Computed variants of a nanobody against the CRISPR-associated endonuclease Cas2

The target is the bacterial CRISPR-associated endonuclease Cas2, shown here by its sequence: MLLLISYDLSKPGRDYSTLHQAIQRVGTWWHCLESVWIVETNRQAIDVRDEIKKYIDANDKLVVLRVGGGWGTYNLDNDCNRWLETRM
The starting design, a nanobody, has this sequence: QVQLVETGGGLVQPGGSLKLSCAASGSLSSFAYVGWYRQAPGKQRELVATMYLNSPAYSEDSVKGRFTISRDNAKNTVYLQMNSLKPEDTAVYYCNAIPGTGDLPDYWGQGTQVTVSS

Predicted starting complex, target first:
């Protein structure tokens, strides 16, 4: 299934490499917008939320949503669109 | 397939400056994360600076204030401006690019030698 992960980080100039690696470990991933990821996983949205929140601060915001079906993009690269085309 | 080629290395005296360039054979706009690593003889490769999209994301403490990462999407090129160079900065510098999806591999350049010596 596909999960969308979106966040607001209150300190946007910090090293977020551990957050990125944690999201990448969830499954095959899409990160073609600054604060938006899509991951393919068998894990439930609540379980993914609980894992990812370990890597952000108490003032940060996070949502995890199951997504699928119709899609559209504007001004994204071909690789980004192909990932969606093959999985949505 | 994308290839990364670093240029701009060389021999420089302490306190000097160099500007490294990393040219990509494909569009850098498809890469969410670009960065510079370095490897001194007998040491592990270490992260120097990264850029997320068009903004700096991270710089190693030992280079903060001296090194600046930047990006020119029109030229498909990432830069590392290195000022106030020290002998400790002597290393092979590698360019790295991480694509926007996990279906593509991370890409690395061949490296460029920077030597800081009097």
């Amino acid at each position: 299934m596909l999960l969308l992960i979106s966040y607001d980080l209150s300190k946007p100039g910090r090293d977020y490499s551990t957050l990125h690696q944690a999201i990448q470990r969830v499954g095959t991933w899409w990160h073609c917008l600054e604060s938006v990821w899509i991951v393919e996983t068998n894990r439930q949205a609540i379980d993914v939320r609980d894992e990812i929140k370990k890597y952000i601060d108490a003032n940060d915001k996070l949502v995890v949503l199951r997504v699928g079906g119709g899609w559209g993009t504007y001004n994204l690269d071909n690789d980004c669109n192909r990932w969606l085309e093959t999985r949505m | 397939q994308v290839q990364l080629v670093e240029t701009g290395g060389g021999l420089v005296q302490p306190g000097g400056s160099l500007k490294l360039s990393c040219a990509a054979s494909g569009s850098l706009s498809s890469f969410a994360y670009v960065g510079w690593y370095r490897q001194a003889p007998g040491k592990q490769r270490e992260l120097v600076a990264t850029m997320y999209l068009n903004s700096p994301a991270y710089s190693e403490d030992s280079v903060k204030g001296r090194f600046t990462i930047s990006r020119d999407n029109a030229k498909n090129t990432v830069y590392l401006q290195m000022n106030s160079l020290k002998p400790e900065d002597t290393a092979v510098y590698y360019c790295n690019a991480i694509p926007g999806t996990g279906d593509l591999p991370d890409y690395w350049g061949q490296g460029t030698q920077v030597t800081v010596s009097s």
Structures and outcomes alike are computed, not measured, so every ranking below is a model's prediction of binding and none is evidence that a design binds.

Each variant is compared with the incumbent, the best design so far, and residues are numbered sequentially along each chain. The first variant carries P99I, a swap early in the binder's CDR3 loop. In the starting design, P99 makes only slight contact with the target's W29. The variant ranks worse, and the starting design stays the incumbent. The model finds no placement for I99 that it trusts, so there are no new contacts to compare. A likely reason is the loss of proline's ring, which stiffens the backbone in a way isoleucine cannot.

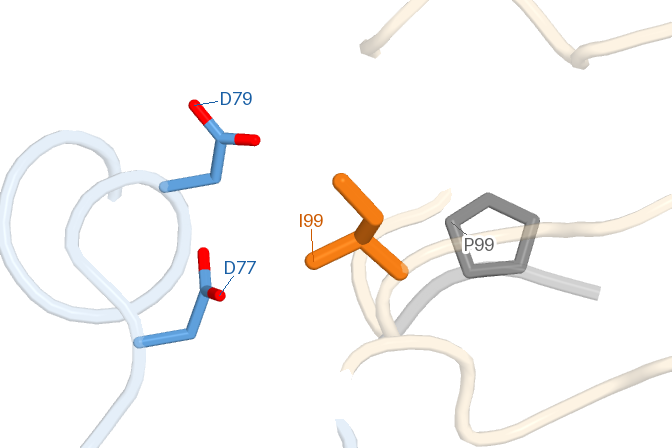
Close-up of P99I, with the old side chain in gray, the new one in orange and the target's D77 and D79 in blue. Each close-up shows one of several predicted models, with close polar atoms joined by dashes; some don't hold up in repeat predictions, and the text doesn't count them.

The next variant makes the swap S29N in CDR1. S29 hydrogen-bonds to the target's D77, an acidic residue in a loop. The variant scores level with the incumbent, which is kept. N29 is also polar, but in the model it only grazes D77 and the hydrogen bond is gone. Since the predicted ranking hardly moves, that bond probably contributes little by itself.

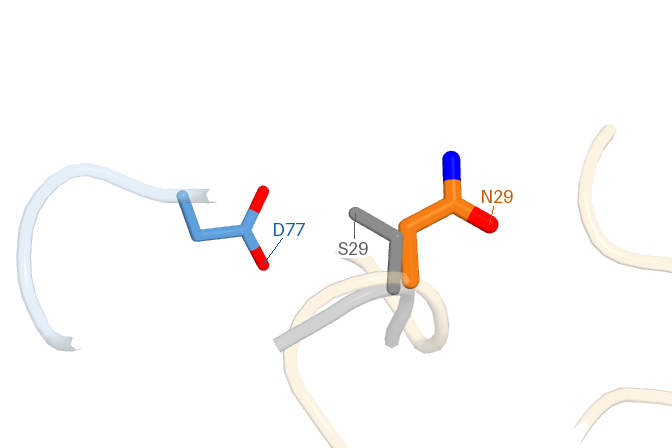
Close-up of S29N beside the target's D77.

T101K places a lysine in the middle of CDR3. The incumbent's T101 lies against two target tryptophans, W30 and W83. The predicted effect is negative, and T101 stays. The lysine has no reliably modelled position, so its contacts cannot be read. The likely problem is size and charge: a long, charged chain replaces a small one that sits against aromatic surface.

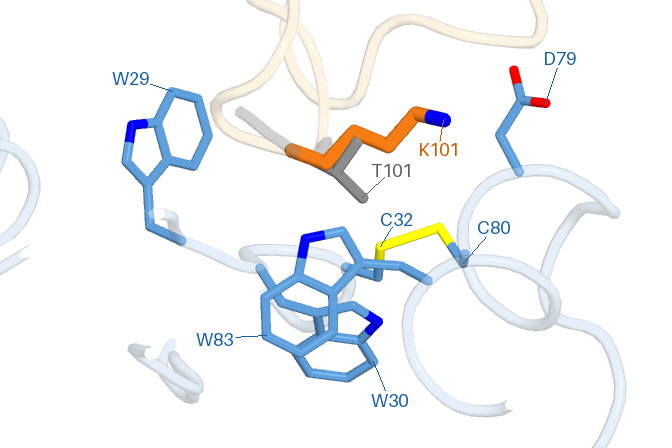
Close-up of T101K, with the target's W29, W30, C32, D79, C80 and W83.

Another variant combines two swaps, A32M in CDR1 and G102S in CDR3. A32 has only a marginal contact with the target's H31, while G102 pairs with W29 through a backbone-to-backbone hydrogen bond. The pair is computed to be favorable, and the variant carrying both becomes the incumbent. M32 now lies against H31, L33 and E34. S102 keeps the backbone pairing, adds a side-chain hydrogen bond to the backbone of W29, and touches T28 and W29. Nearby, S30 now reaches D77 with its side chain instead of its backbone, and S29 loses its bond there. Both swaps add contact, which probably helps, but the variant cannot show how much each contributes.

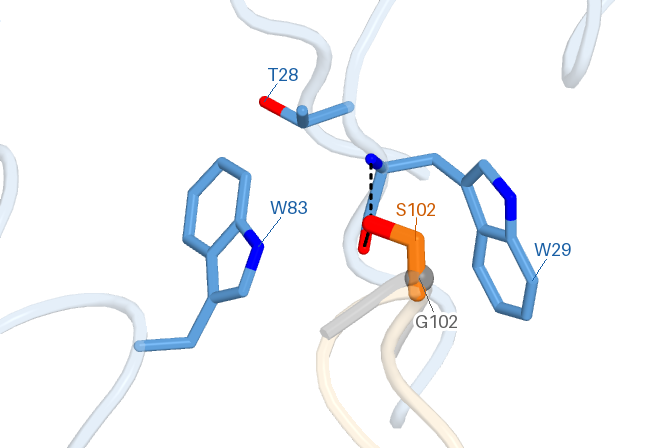
Close-up of G102S, with the target's T28, W29 and W83.

S102P tests the new serine. S102 touches T28 and W29 and holds W29 through both its backbone and its side chain. The variant is expected to be a weaker binder, and S102 is retained. The model offers no dependable position for P102. Proline lacks serine's hydroxyl and also restricts the backbone, so either part of the serine's hold on W29 could suffer.

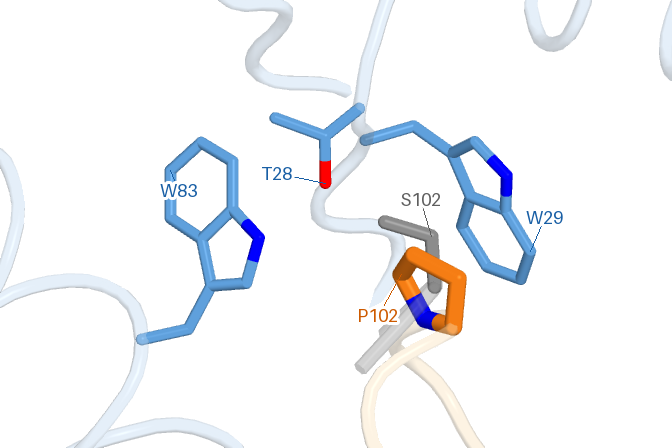
Close-up of S102P, with the target's T28, W29 and W83.

S102R puts a long, positively charged side chain at the same position, in place of the serine's compact contacts with T28 and W29. It scores far below the incumbent, which is unchanged. Once more the new residue has no trustworthy placement. Arginine can form hydrogen bonds, so polarity alone does not seem to be enough here; its bulk is the more likely difficulty.

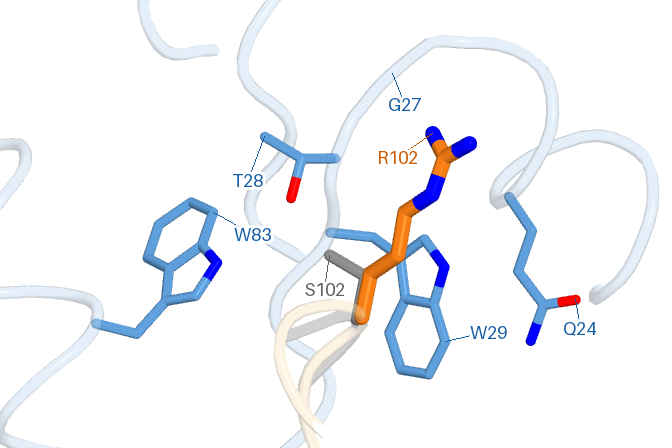
Close-up of S102R, with the target's Q24, G27, T28, W29 and W83.

Two swaps come together in the next variant: S27Y, in CDR1, and P99V, in CDR3. S27 has no steady contact with the target, and P99 only skims W29. The variant ranks worse, and neither swap is carried forward. Neither Y27 nor V99 is placed with confidence, so the contacts do not say which one is responsible. Valine, like isoleucine, lacks the proline ring, which may be part of the cause.

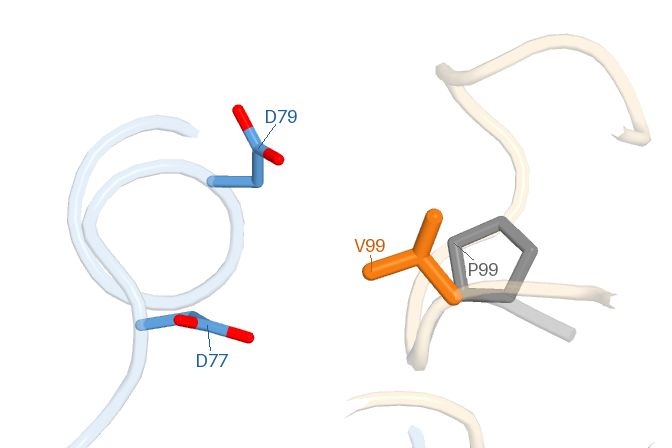
Close-up of P99V, with the target's D77 and D79.

A57I changes a CDR2 residue, A57, that has no steady contact with the target. The predicted effect is positive, and I57 joins the incumbent. The new side chain brushes the target's D15 but gains little else. Isoleucine is larger and more hydrophobic than alanine, so it may cover more surface at the edge of the interface, although so light a contact does not fully explain the gain.

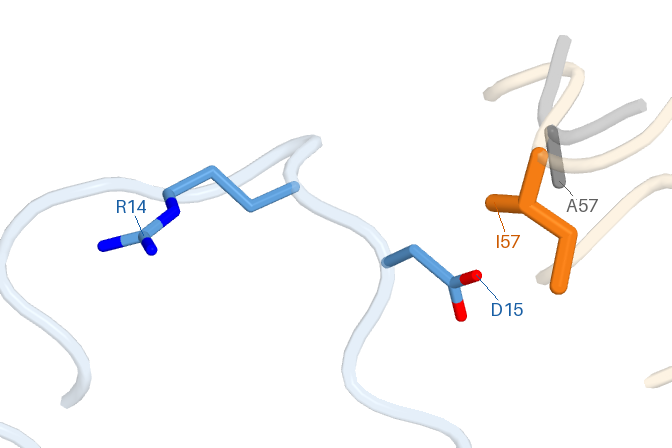
Close-up of A57I, with the target's R14 and D15.

Y52T and L53N alter two neighboring residues in CDR2. Y52 rests on H20 and H31 and hydrogen-bonds to the backbone of E34, while L53 lies against E34. The variant ranks about even with the incumbent, so Y52 and L53 remain. T52 turns to E34, touching it and hydrogen-bonding to it, whereas N53 has no steady contact. Around them, Y33 gives up a hydrogen bond to H20 and moves onto H31, and Y58 settles against R14 and D15. These shifts may offset the lost contacts, but the two swaps cannot be judged separately.

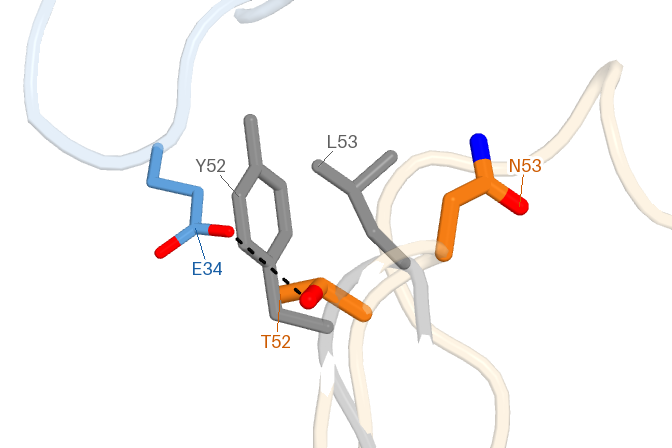
Close-up of Y52T and L53N near the target's E34, with the old binder laid onto the new pose.

M32L exchanges one hydrophobic side chain in CDR1 for another. M32 spans H31, C32, L33 and E34. The variant is computed to be unfavorable, and M32 is kept. L32 touches only H31. Leucine is as greasy as methionine but shorter and branched, so the likely loss is reach, not hydrophobic character.

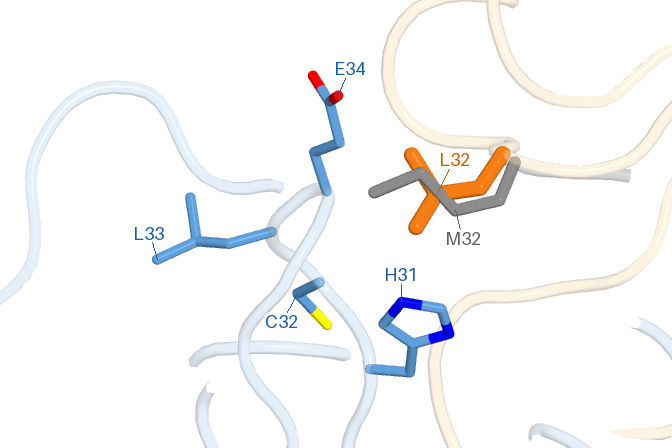
Close-up of M32L, with the target's H31, C32, L33 and E34.

S102L and Y107H are made together, both in CDR3. S102 has its contacts with T28 and W29, including the hydrogen bonds to W29, and Y107 hydrogen-bonds to the target's D79. This variant scores far below the incumbent, and both original residues stay. The model gives neither L102 nor H107 a firm position. Leucine cannot replace the serine's side-chain hydrogen bond, which may matter, but the contribution of Y107H is not isolated.

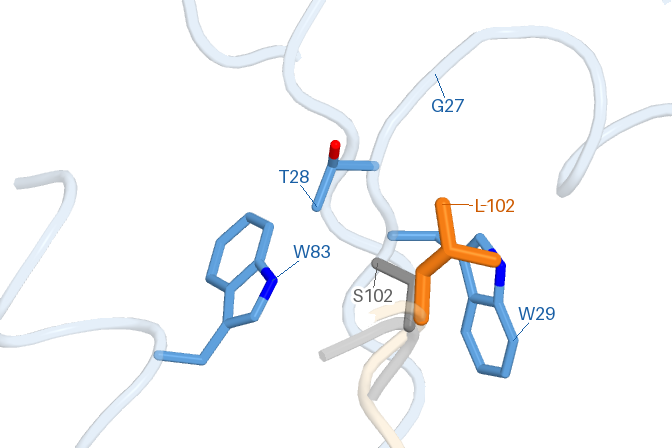
Close-up of S102L, with the target's G27, T28, W29 and W83.

S30P is a swap in CDR1, where S30 now has no more than a light contact with D77. The variant and the incumbent rank about the same, and S30 is kept. P30 lies more fully against D77, yet the added touch brings no predicted benefit. Proline offers no side-chain polarity to an acidic neighbor, which may be why the extra contact counts for little.

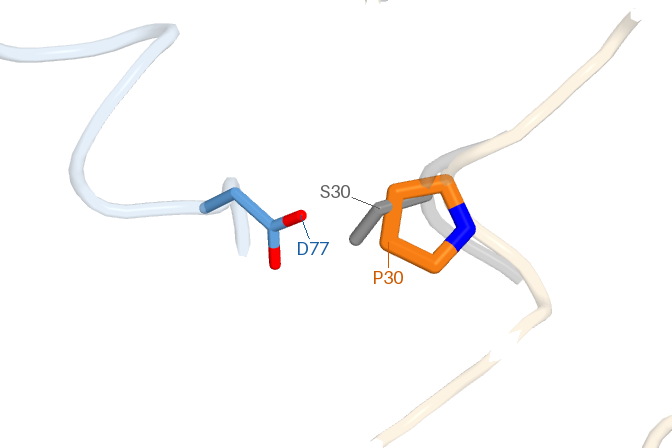
Close-up of S30P beside the target's D77.

P99V is now made alone, at the CDR3 position where P99 lightly touches W29. It is expected to be a much weaker binder, and P99 stays. V99 has no dependable modelled position. With no second swap to share the effect, valine itself is unfavorable here, in keeping with the idea that proline's stiffness shapes the loop.

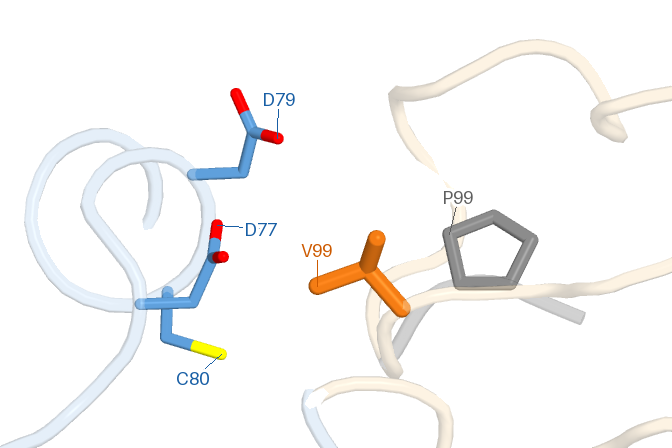
Close-up of P99V, with the target's D77, D79 and C80.

G100R replaces the smallest residue with a long, positively charged one. G100, in CDR3, pairs with the target's H31 through a backbone-to-backbone hydrogen bond. The variant ranks far better and becomes the incumbent. R100 keeps that pairing, adds a side-chain hydrogen bond to the backbone of H31, and lies against C32. M32 moves off L33 and E34 and onto W29 and W37, while Y52 gains a hydrogen bond to H31. The likely advantage is that arginine is both long and polar, so it adds a hold without costing the backbone one.

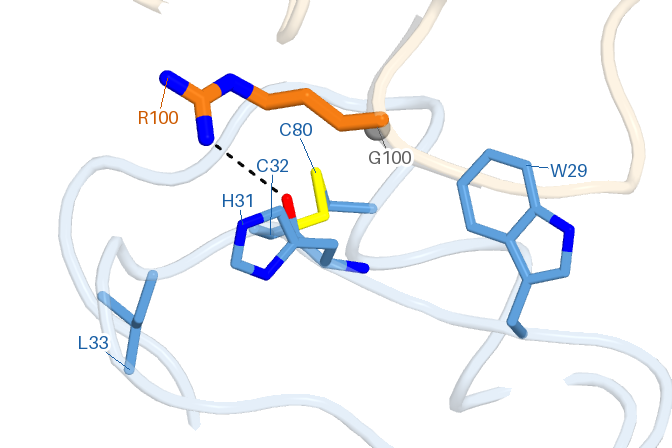
Close-up of G100R, with the target's W29, H31, C32, L33 and C80.

Y52I removes an aromatic ring from CDR2. Y52 rests on H20 and H31 and hydrogen-bonds to H31. The predicted effect is strongly negative, and the tyrosine is retained. I52 leans on E34 instead. M32 leaves W29 and W37 for C32 and L33, S30 loses its hydrogen bond to D77, and Y33 moves against H31. Isoleucine has neither the ring nor the hydroxyl of tyrosine, so it is a poor substitute beside two histidines.

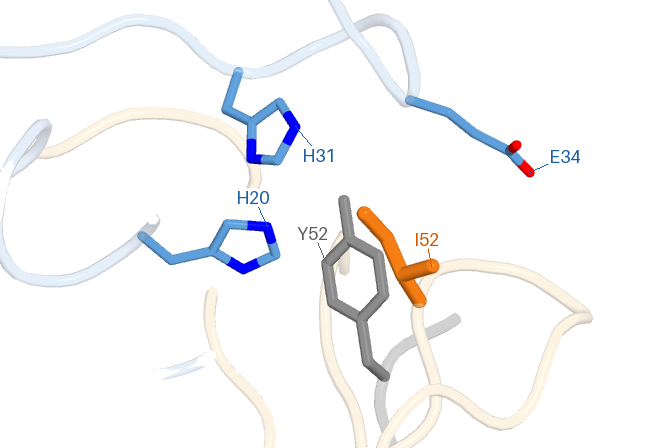
Close-up of Y52I, with the target's H20, H31 and E34.

S29D and T101A arrive as a pair, in CDR1 and CDR3. S29 has a faint contact with D77, and T101 sits against W30 and W83. The variant ranks far worse, and neither swap is adopted. A101 keeps both tryptophan contacts and D29 still only grazes D77, while I57 loses D15 and S102 loses T28. Placing a negative charge near the acidic D77 is probably unhelpful, but the pairing leaves the blame unassigned.

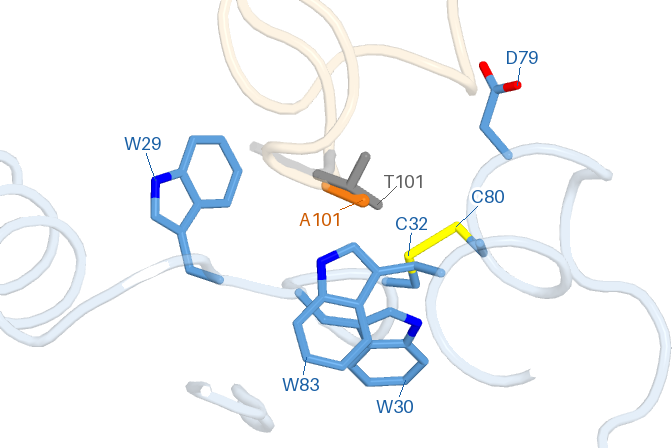
Close-up of T101A, with the target's W29, W30, C32, D79, C80 and W83.

M32L is tried again, now with R100 in place. M32 currently lies against W29, H31 and W37. The variant scores far below the incumbent, so the methionine remains. L32 keeps W29 and H31 but loses W37, and R100 additionally touches C80. As before, the shorter side chain probably falls short of part of the surface.

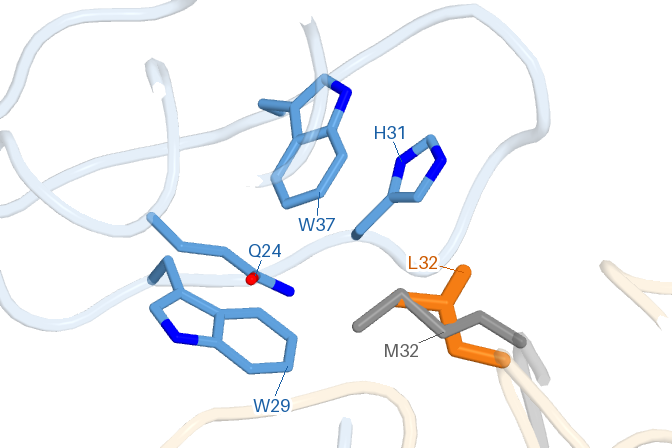
Close-up of M32L, with the target's Q24, W29, H31 and W37.

R100L keeps much of the length of the arginine in CDR3 but drops its charge and polarity. R100 hydrogen-bonds to H31 through both backbone and side chain, and it touches C32. The variant is computed to be unfavorable, and R100 stays. L100 keeps the backbone pairing and lies against H31, C32 and C80, so it actually touches more residues. What it lacks is the side-chain hydrogen bond, the likeliest reason for the drop.

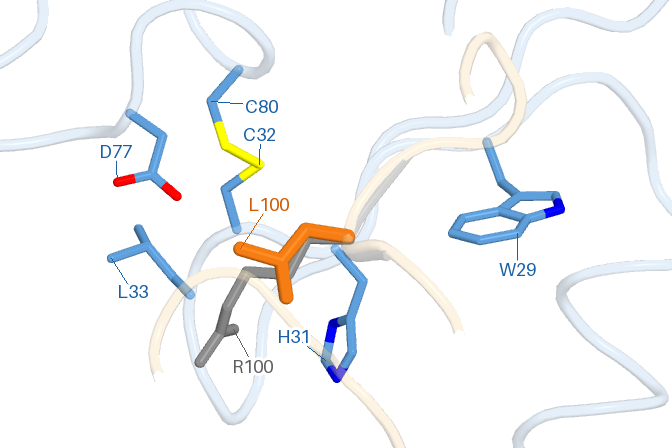
Close-up of R100L, with the target's W29, H31, C32, L33, D77 and C80.

Y52H retains an aromatic ring in CDR2, though a smaller one. Y52 rests on H20 and H31 and hydrogen-bonds to H31. The variant is predicted to be a far weaker binder, and Y52 is kept. H52 preserves the hydrogen bond and the contact with H20 but no longer rests against H31, while R100 gains a touch on C80. Tyrosine's larger ring may cover the histidines better, though so large a drop is more than these contacts explain.

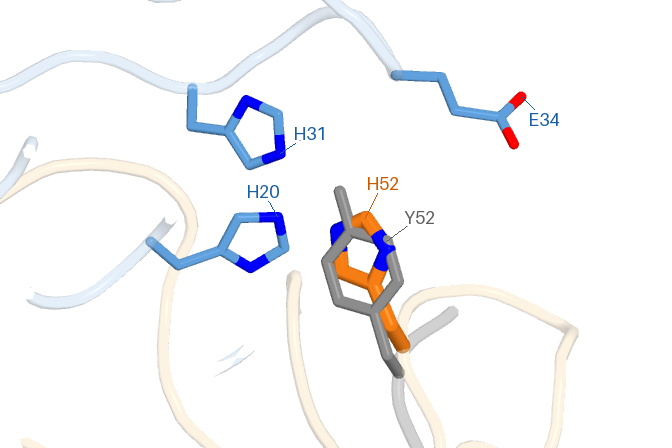
Close-up of Y52H, with the target's H20, H31 and E34.

The best design overall is therefore the one carrying A32M, G102S, A57I and G100R, which ranks far better than the starting design: QVQLVETGGGLVQPGGSLKLSCAASGSLSSFMYVGWYRQAPGKQRELVATMYLNSPIYSEDSVKGRFTISRDNAKNTVYLQMNSLKPEDTAVYYCNAIPRTSDLPDYWGQGTQVTVSS

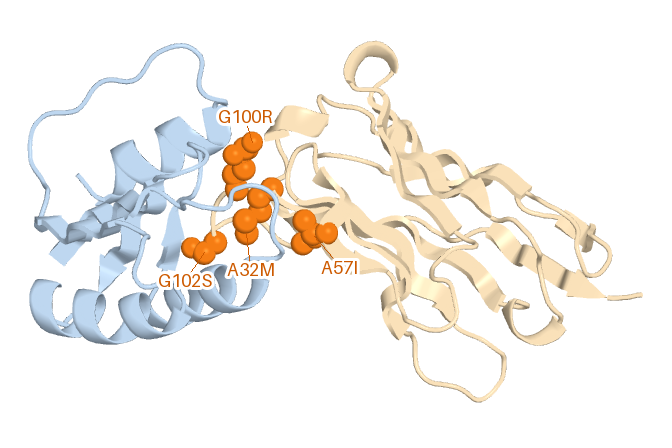
The whole final complex, with the target in pale blue, the binder in pale orange and the side chains that differ from the starting design as orange spheres.

Taken together, the predictions favor a binder that grips the target's W29-to-E34 stretch through CDR3 and supports it from CDR1 and CDR2. Position 100 wants a long side chain that can hydrogen-bond to the backbone of H31; leucine makes contact there but ranks below arginine. Position 102 favors a small, polar serine beside W29, and proline and arginine both rank worse; leucine also fails, though only alongside Y107H. Position 32 favors the reach of methionine over leucine in both settings tried, although its gain over alanine came together with G102S. At position 52, tyrosine is the safest choice next to H20 and H31: isoleucine and histidine both fall far behind, while threonine held level only with L53N and before R100 was present.

Position 99 should stay proline, since neither isoleucine nor valine is tolerated. Position 101 should avoid lysine against W30 and W83; alanine is unresolved, having been tried only with S29D. Isoleucine at position 57 helps at the edge near D15, for reasons the contacts show only faintly. Positions 29 and 30, near D77, are more forgiving, as S29N and S30P change little, but adding an acid there is a doubtful choice. D103, which forms a salt bridge with R87, and L104, which lies against D79, keep those contacts in the final design; neither was varied, so their importance remains untested.